Designing a minibinder against an acyl carrier protein

The target is an acyl carrier protein from Streptomycetaceae, a member of the protein family that carries growing fatty acid and polyketide chains between enzymes.

Target sequence: MMSGKEVFEQIRDLIVAVKSTTAPVSADDITEDSVFEQPPLAMDSLDFAQFVVGIEETFGLIAYDSDFLRLATVRDAVELVEEFLSQPSARGHFA

Starting binder, a 93-residue minibinder: GLEEVLERAEPEIPEIFENNPGNPKAVVFSFGRLIFRDARENKRLFSPEEQEFVFEETIDFFLALADEEFDEEDKEYVKEAIEKLKERVARLQ

The target's site is mostly helical. It combines nonpolar residues (Leu46, Phe48, Ala49, Val52, Val53, Phe68 and Leu69) with acidic ones (Asp44, Asp47, Glu56, Glu57 and Asp65), and the binder meets it with helices 2 and 4. All structures here, and all judgments of whether binding rises, falls or holds, come from computation rather than experiment. Each round edits the parent sequence, meaning the best design so far.

What happens when binder helix 2 receives p.Phe29Ile and p.Ser30Arg? Phe29 lies against the target's Phe48, Ala49, Val52, Asp65, Phe68 and Leu69, while Ser30 hydrogen-bonds to Asp65. The variant is expected to be a much weaker binder and is dropped. Arg30 forms a salt bridge with Asp65, but Ile29 reaches only Ser45, Ala49 and Leu69, and binder Arg33 loses touch with Phe68. Lost aromatic packing is a likely cause, though the edits are not tested separately.

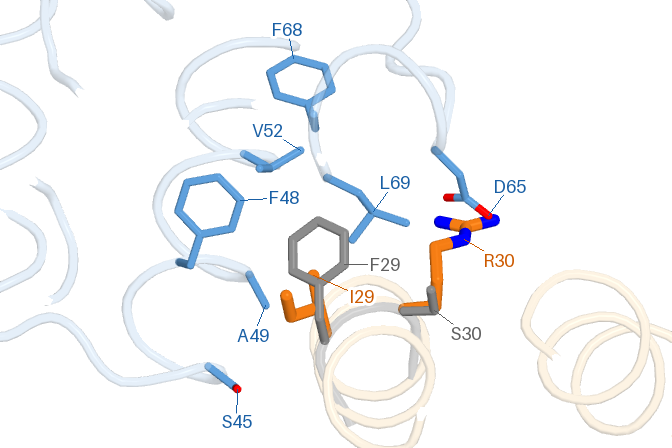
Edits p.Phe29Ile and p.Ser30Arg near target Phe48, Asp65, Phe68 and Leu69, with old side chains gray, new ones orange and target residues blue. Throughout, dashed lines are the polar contacts of just the one model drawn; the description keeps to bonds found in a majority of the models.

How does the binder respond to p.Gly32Ala with p.Ile82Val? Gly32, in helix 2, grazes the target's Leu46 and Ala49, and Ile82, in helix 4, has no stable target contact. The pair is predicted to be neutral, so the parent sequence stays. Ala32 grazes the same residues, Val82 stays clear, and binder Val28 loses contact with Leu46. An extra methyl group at position 32 seems to fit without adding useful packing.

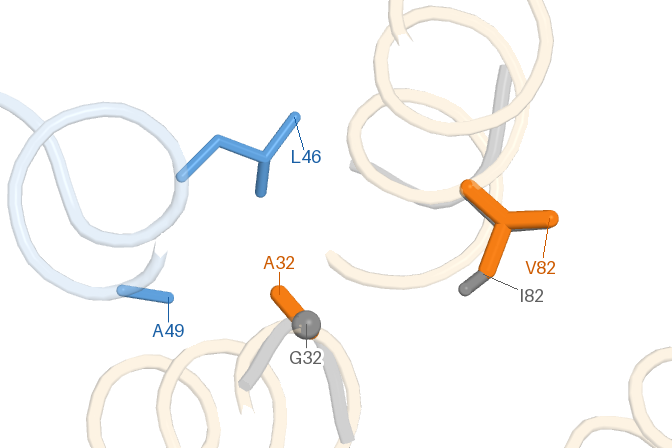
Edits p.Gly32Ala and p.Ile82Val, with target Leu46 and Ala49.

What about p.Val28Gln together with p.Gly32Lys? Val28, in helix 2, rests on the target's Ser45 and Leu46, a turn away from Gly32. The predicted effect is strongly negative, and both edits are discarded. No reliable bound arrangement emerges, so new contacts cannot be described. Longer polar side chains may crowd the surface around Leu46, but either edit could be responsible.

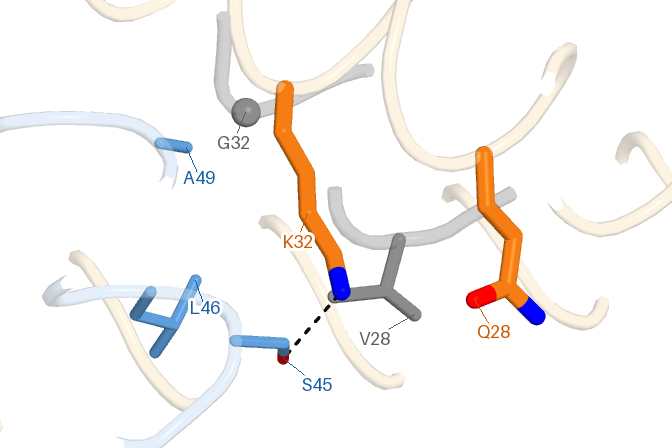
Edits p.Val28Gln and p.Gly32Lys, with target Ser45, Leu46 and Ala49.

What does p.Leu85Met do in binder helix 4? Leu85 sits against the target's Leu46. The variant underperforms in silico, and leucine is retained. Met85 still touches Leu46, and binder Phe36 now does too, so the contacts do not explain the decline. Branched leucine may simply fit better than flexible methionine.

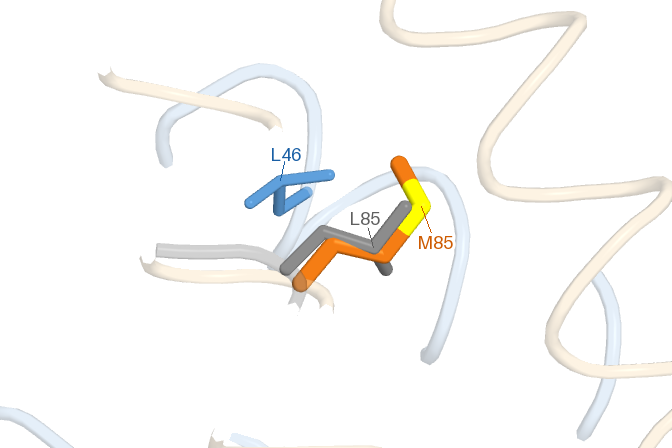
Edit p.Leu85Met beside target Leu46.

How does p.Arg40Ala fare? Binder Arg40, in helix 2, leans on the target's Glu57 and forms a salt bridge with it. Predicted binding is essentially unchanged, and the edit is not adopted. Ala40 has no lasting target contact. The bridge probably contributes little, as is common for charge pairs exposed to water.

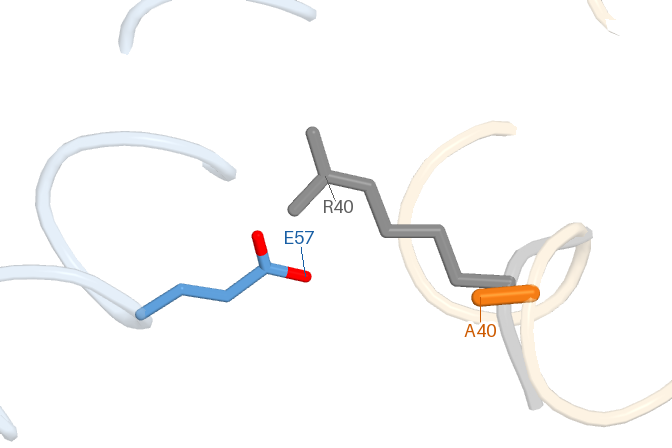
Edit p.Arg40Ala near target Glu57.

Does p.Glu52Leu make a difference? The binder's Glu52 lies in helix 3, without a steady target contact. The edit is predicted to be neutral and is left behind. Leu52 is equally uninvolved, so its nonpolar side chain apparently finds no target surface to cover.

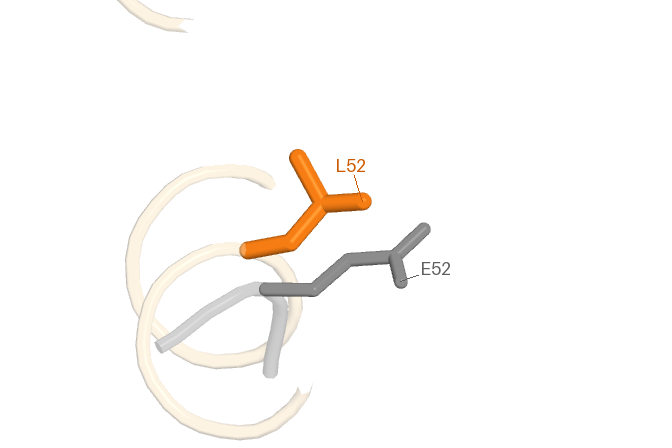
Edit p.Glu52Leu, with no target residue near enough to draw.

What follows from p.Phe29His on its own? Binder Phe29 spans the target patch formed by Phe48, Ala49, Val52, Asp65, Phe68 and Leu69. This edit is predicted to be strongly deleterious and is rejected. His29 keeps only Phe48, Ala49 and Leu69. Binder Arg33 trades Phe68 for Ala49 and Val53, and binder Lys25 gains a salt bridge to Glu37. A smaller, more polar ring seems a poor match for this largely hydrophobic patch.

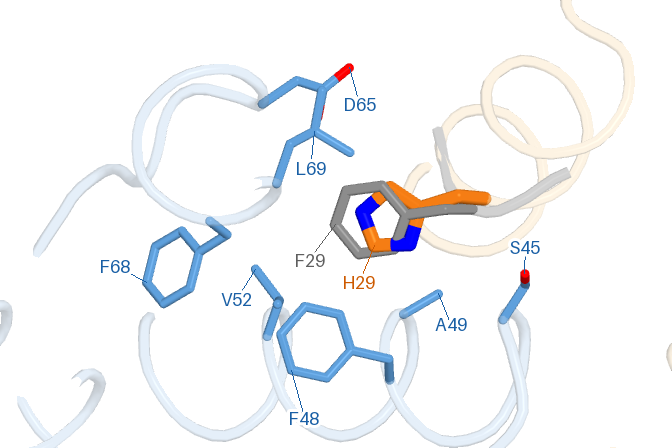
Edit p.Phe29His among target Phe48, Ala49, Val52, Phe68 and Leu69.

And p.Arg33His, one turn along helix 2? Binder Arg33 touches the target's Val52 and Phe68, forms salt bridges with Glu56 and Asp65, and hydrogen-bonds to the Ala63 backbone. The variant outperforms in silico and becomes the parent sequence. His33 lies against Val52, Glu56 and Phe68 and hydrogen-bonds to Glu56 and Asp65. Its compact ring may suit this boundary between nonpolar and acidic surface, serving both with less flexibility to lose than arginine.

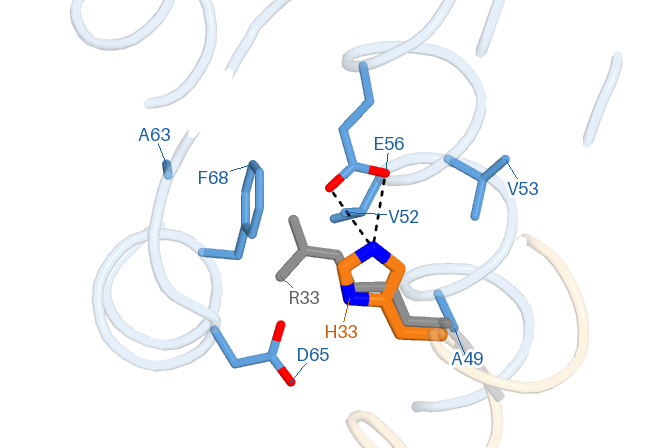
Edit p.Arg33His with target Val52, Glu56, Asp65 and Phe68.

What comes of p.Ala81Lys and p.Arg88Ile in binder helix 4? Ala81 only brushes the target's Leu46. Arg88 touches Leu46, forms salt bridges with Asp44 and Asp47, and in this parent hydrogen-bonds to Gln50. The predicted effect is positive, and both edits are carried forward. Lys81 contacts Asp44 through a salt bridge, while Ile88 settles against Leu46 and Gln50. The binder's existing Lys84 now bridges to Asp44 and Asp47 and touches Leu46. The helix seems to gain nonpolar packing while lysines take over the acids, but neither edit can be credited alone.

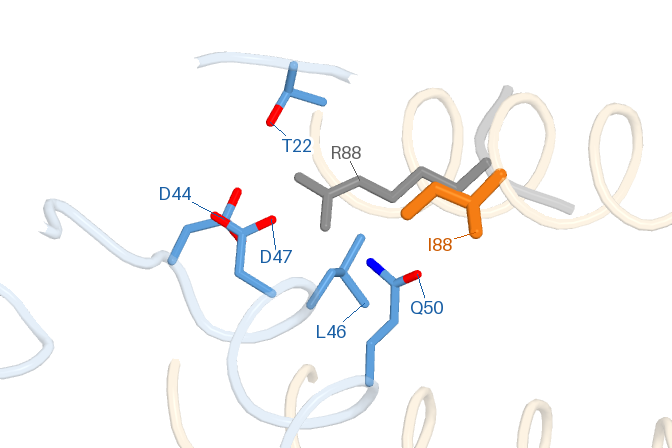
Edit p.Arg88Ile with target Asp44, Leu46, Asp47 and Gln50.

Does p.Ala66Val matter? Binder Ala66, in helix 3, makes no consistent target contact. The variant performs about as well as its parent in silico and is not kept. Val66 also stays off the target, which probably explains the result. Binder Lys81 loses its packing against Asp44 at no evident cost.

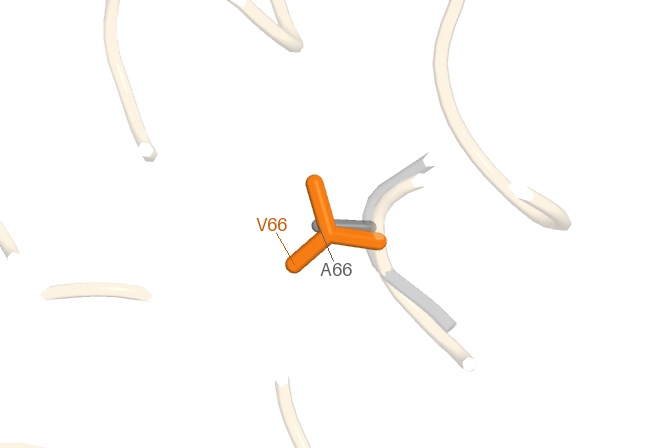
Edit p.Ala66Val, with no target residue close enough to show.

How does a binder loop take p.Asn20Phe? Asn20 only skims the target's Leu69. The result is expected to be a far weaker binder and is set aside. Phe20 finds no stable target contact. Elsewhere, binder Ile88 leaves Leu46 and Gln50, while Arg40 meets target Val53 and Tyr77 hydrogen-bonds to target Ser45. These distant changes suggest that altering the loop shifts how the whole binder sits.

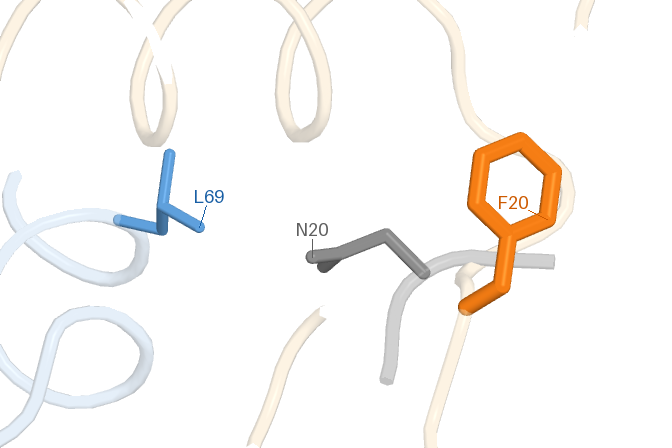
Edit p.Asn20Phe near target Leu69.

What is the effect of p.Pro24Val with p.Glu83Lys? Neither binder residue, Pro24 in helix 2 or Glu83 in helix 4, steadily touches the target. The combination is predicted to be neutral, and the parent sequence stands. Val24 and Lys83 make no lasting contact either. Added positive charge seems of little use when it does not reach the target's acids.

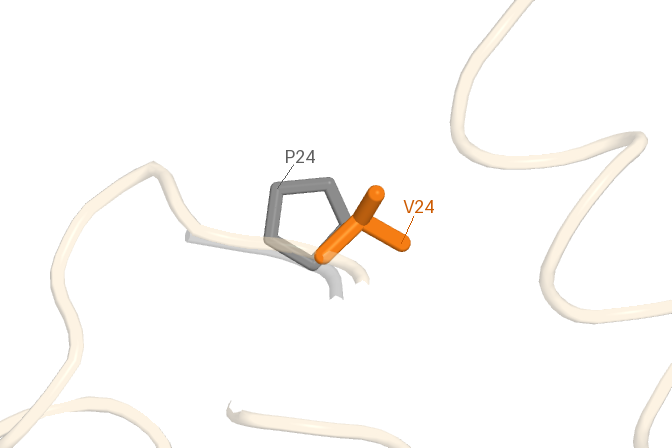
Edit p.Pro24Val, with no target residue within drawing range.

What if p.Arg40Ala is paired with p.Lys84Glu? Binder Arg40 bridges to the target's Glu57, while Lys84 bridges to Asp44 and Asp47 and touches Leu46. Predicted binding stays about level, and neither edit is taken up. Ala40 loses its contact, Glu84 puts a negative charge near Asp44, and binder Lys81 stops packing on Asp44. The contacts would suggest a penalty, so these salt bridges may matter less than they appear to.

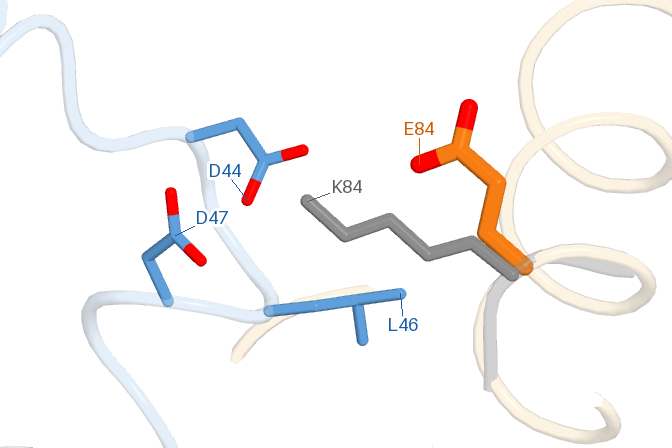
Edit p.Lys84Glu with target Asp44, Leu46 and Asp47.

What does p.Arg40Ala do alone in the current parent sequence? Binder Arg40 still pairs with the target's Glu57. The edit is again predicted to be neutral, and arginine remains. Ala40 makes no steady contact, supporting the inference that this bridge is dispensable.

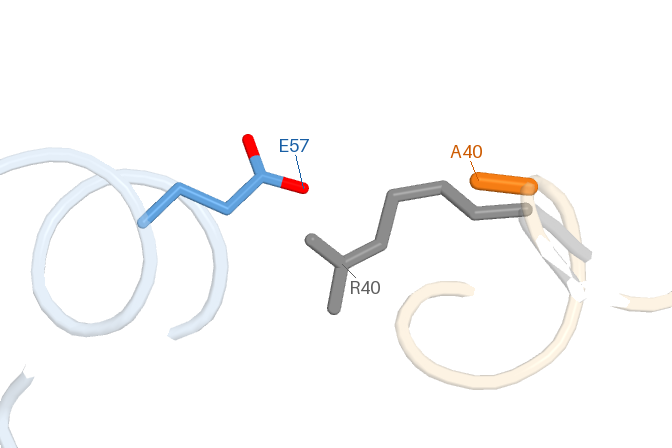
Edit p.Arg40Ala opposite target Glu57.

How does binder helix 2 handle p.Phe36Trp? Phe36 covers the target's Ala49 and Gln50. The variant underperforms badly in silico and is dropped. Trp36 keeps those contacts and adds Val53, but binder Ile88 loses Leu46 and Gln50, and Tyr77 gains a hydrogen bond to target Ser45. The larger ring may tilt helix 4 out of place, so extra local contact need not mean a better overall fit.

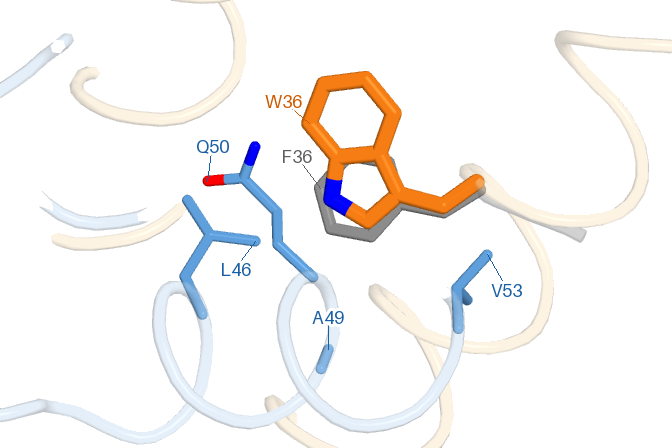
Edit p.Phe36Trp with target Leu46, Ala49, Gln50 and Val53.

Where do p.Phe29Thr and p.His33Lys lead? Binder Phe29 covers the target patch around Phe48, Val52 and Phe68, and His33 touches Val52, Glu56 and Phe68 while hydrogen-bonding to Glu56 and Asp65. The predicted effect is sharply negative, and the pair is rejected. Thr29 touches Ala49 and Leu69 and hydrogen-bonds to the Ser45 backbone. Lys33 touches Val52 and Val53, bridges to Glu56 and Asp65, and hydrogen-bonds to the Ala63 backbone. Binder Tyr77 also bonds to Ser45. Neither new residue reaches Phe68, and polar links apparently cannot replace the lost ring packing, though each edit's share is unknown.

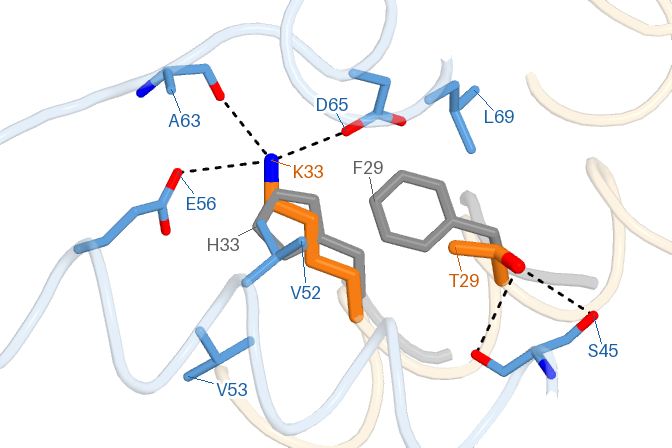
Edits p.Phe29Thr and p.His33Lys with target Ser45, Val52, Glu56, Asp65 and Leu69.

Does the charge reversal p.Glu12Arg change anything? Binder Glu12, in helix 1, has no regular target contact. The edit is predicted to be neutral and is not retained. Arg12 has none either, and is presumably too far from the target's acids to matter.

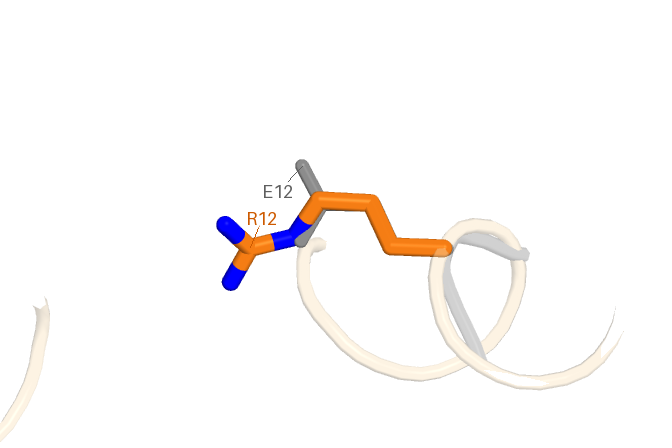
Edit p.Glu12Arg, with no target residue close enough to appear.

What results from p.Glu4Ala with p.Arg40Ala? Binder Glu4, in helix 1, does not engage the target, whereas Arg40 pairs with the target's Glu57. The variant matches its parent in silico, near enough, and is not adopted. Neither alanine holds a target contact, consistent with both positions contributing little.

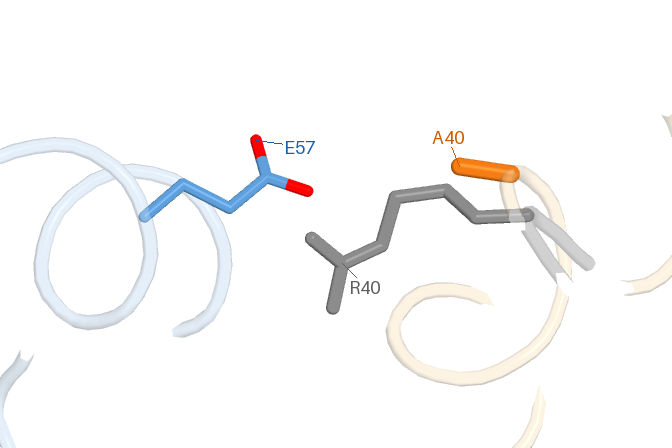
Edit p.Arg40Ala alongside target Glu57.

The best design overall carries p.Arg33His, p.Ala81Lys and p.Arg88Ile. It is expected to be a much stronger binder than the starting design, and its interface is modelled with confidence.

Final sequence: GLEEVLERAEPEIPEIFENNPGNPKAVVFSFGHLIFRDARENKRLFSPEEQEFVFEETIDFFLALADEEFDEEDKEYVKEKIEKLKEIVARLQ

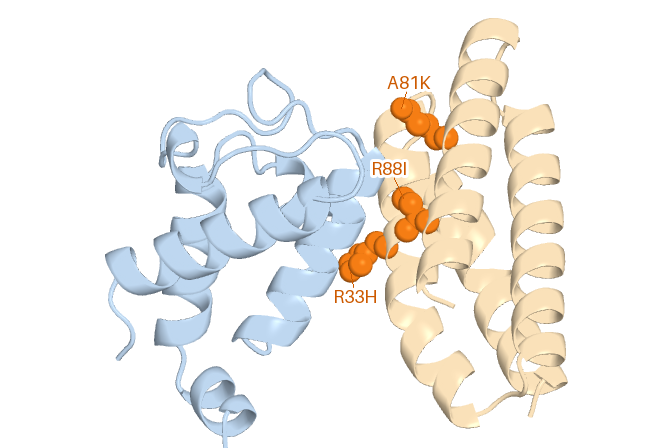
The final complex, with the target pale blue, the binder pale orange and side chains that differ from the start shown as orange spheres.

For this target, the predictions favor closely fitted nonpolar packing from binder helices 2 and 4. Position 29 prefers phenylalanine against the target's Phe48, Val52, Phe68 and Leu69, and every variant replacing it fares much worse in silico. Position 33 favors histidine over arginine, combining ring packing with hydrogen bonds to Glu56 and Asp65. Position 36 favors phenylalanine over Ala49 and Gln50. Around the target's Leu46, the preferred set is Val28, a small residue at 32, Leu85 and Ile88, the last introduced together with Lys81 beside Asp44.

The salt bridges from binder positions 40 and 84 appear optional, and the edits tried away from the interface in the helices offer no predicted gain. The predictions argue against smaller or polar residues at 29, long polar side chains at 28 and 32 together, tryptophan at 36, methionine at 85 and phenylalanine in place of loop residue Asn20.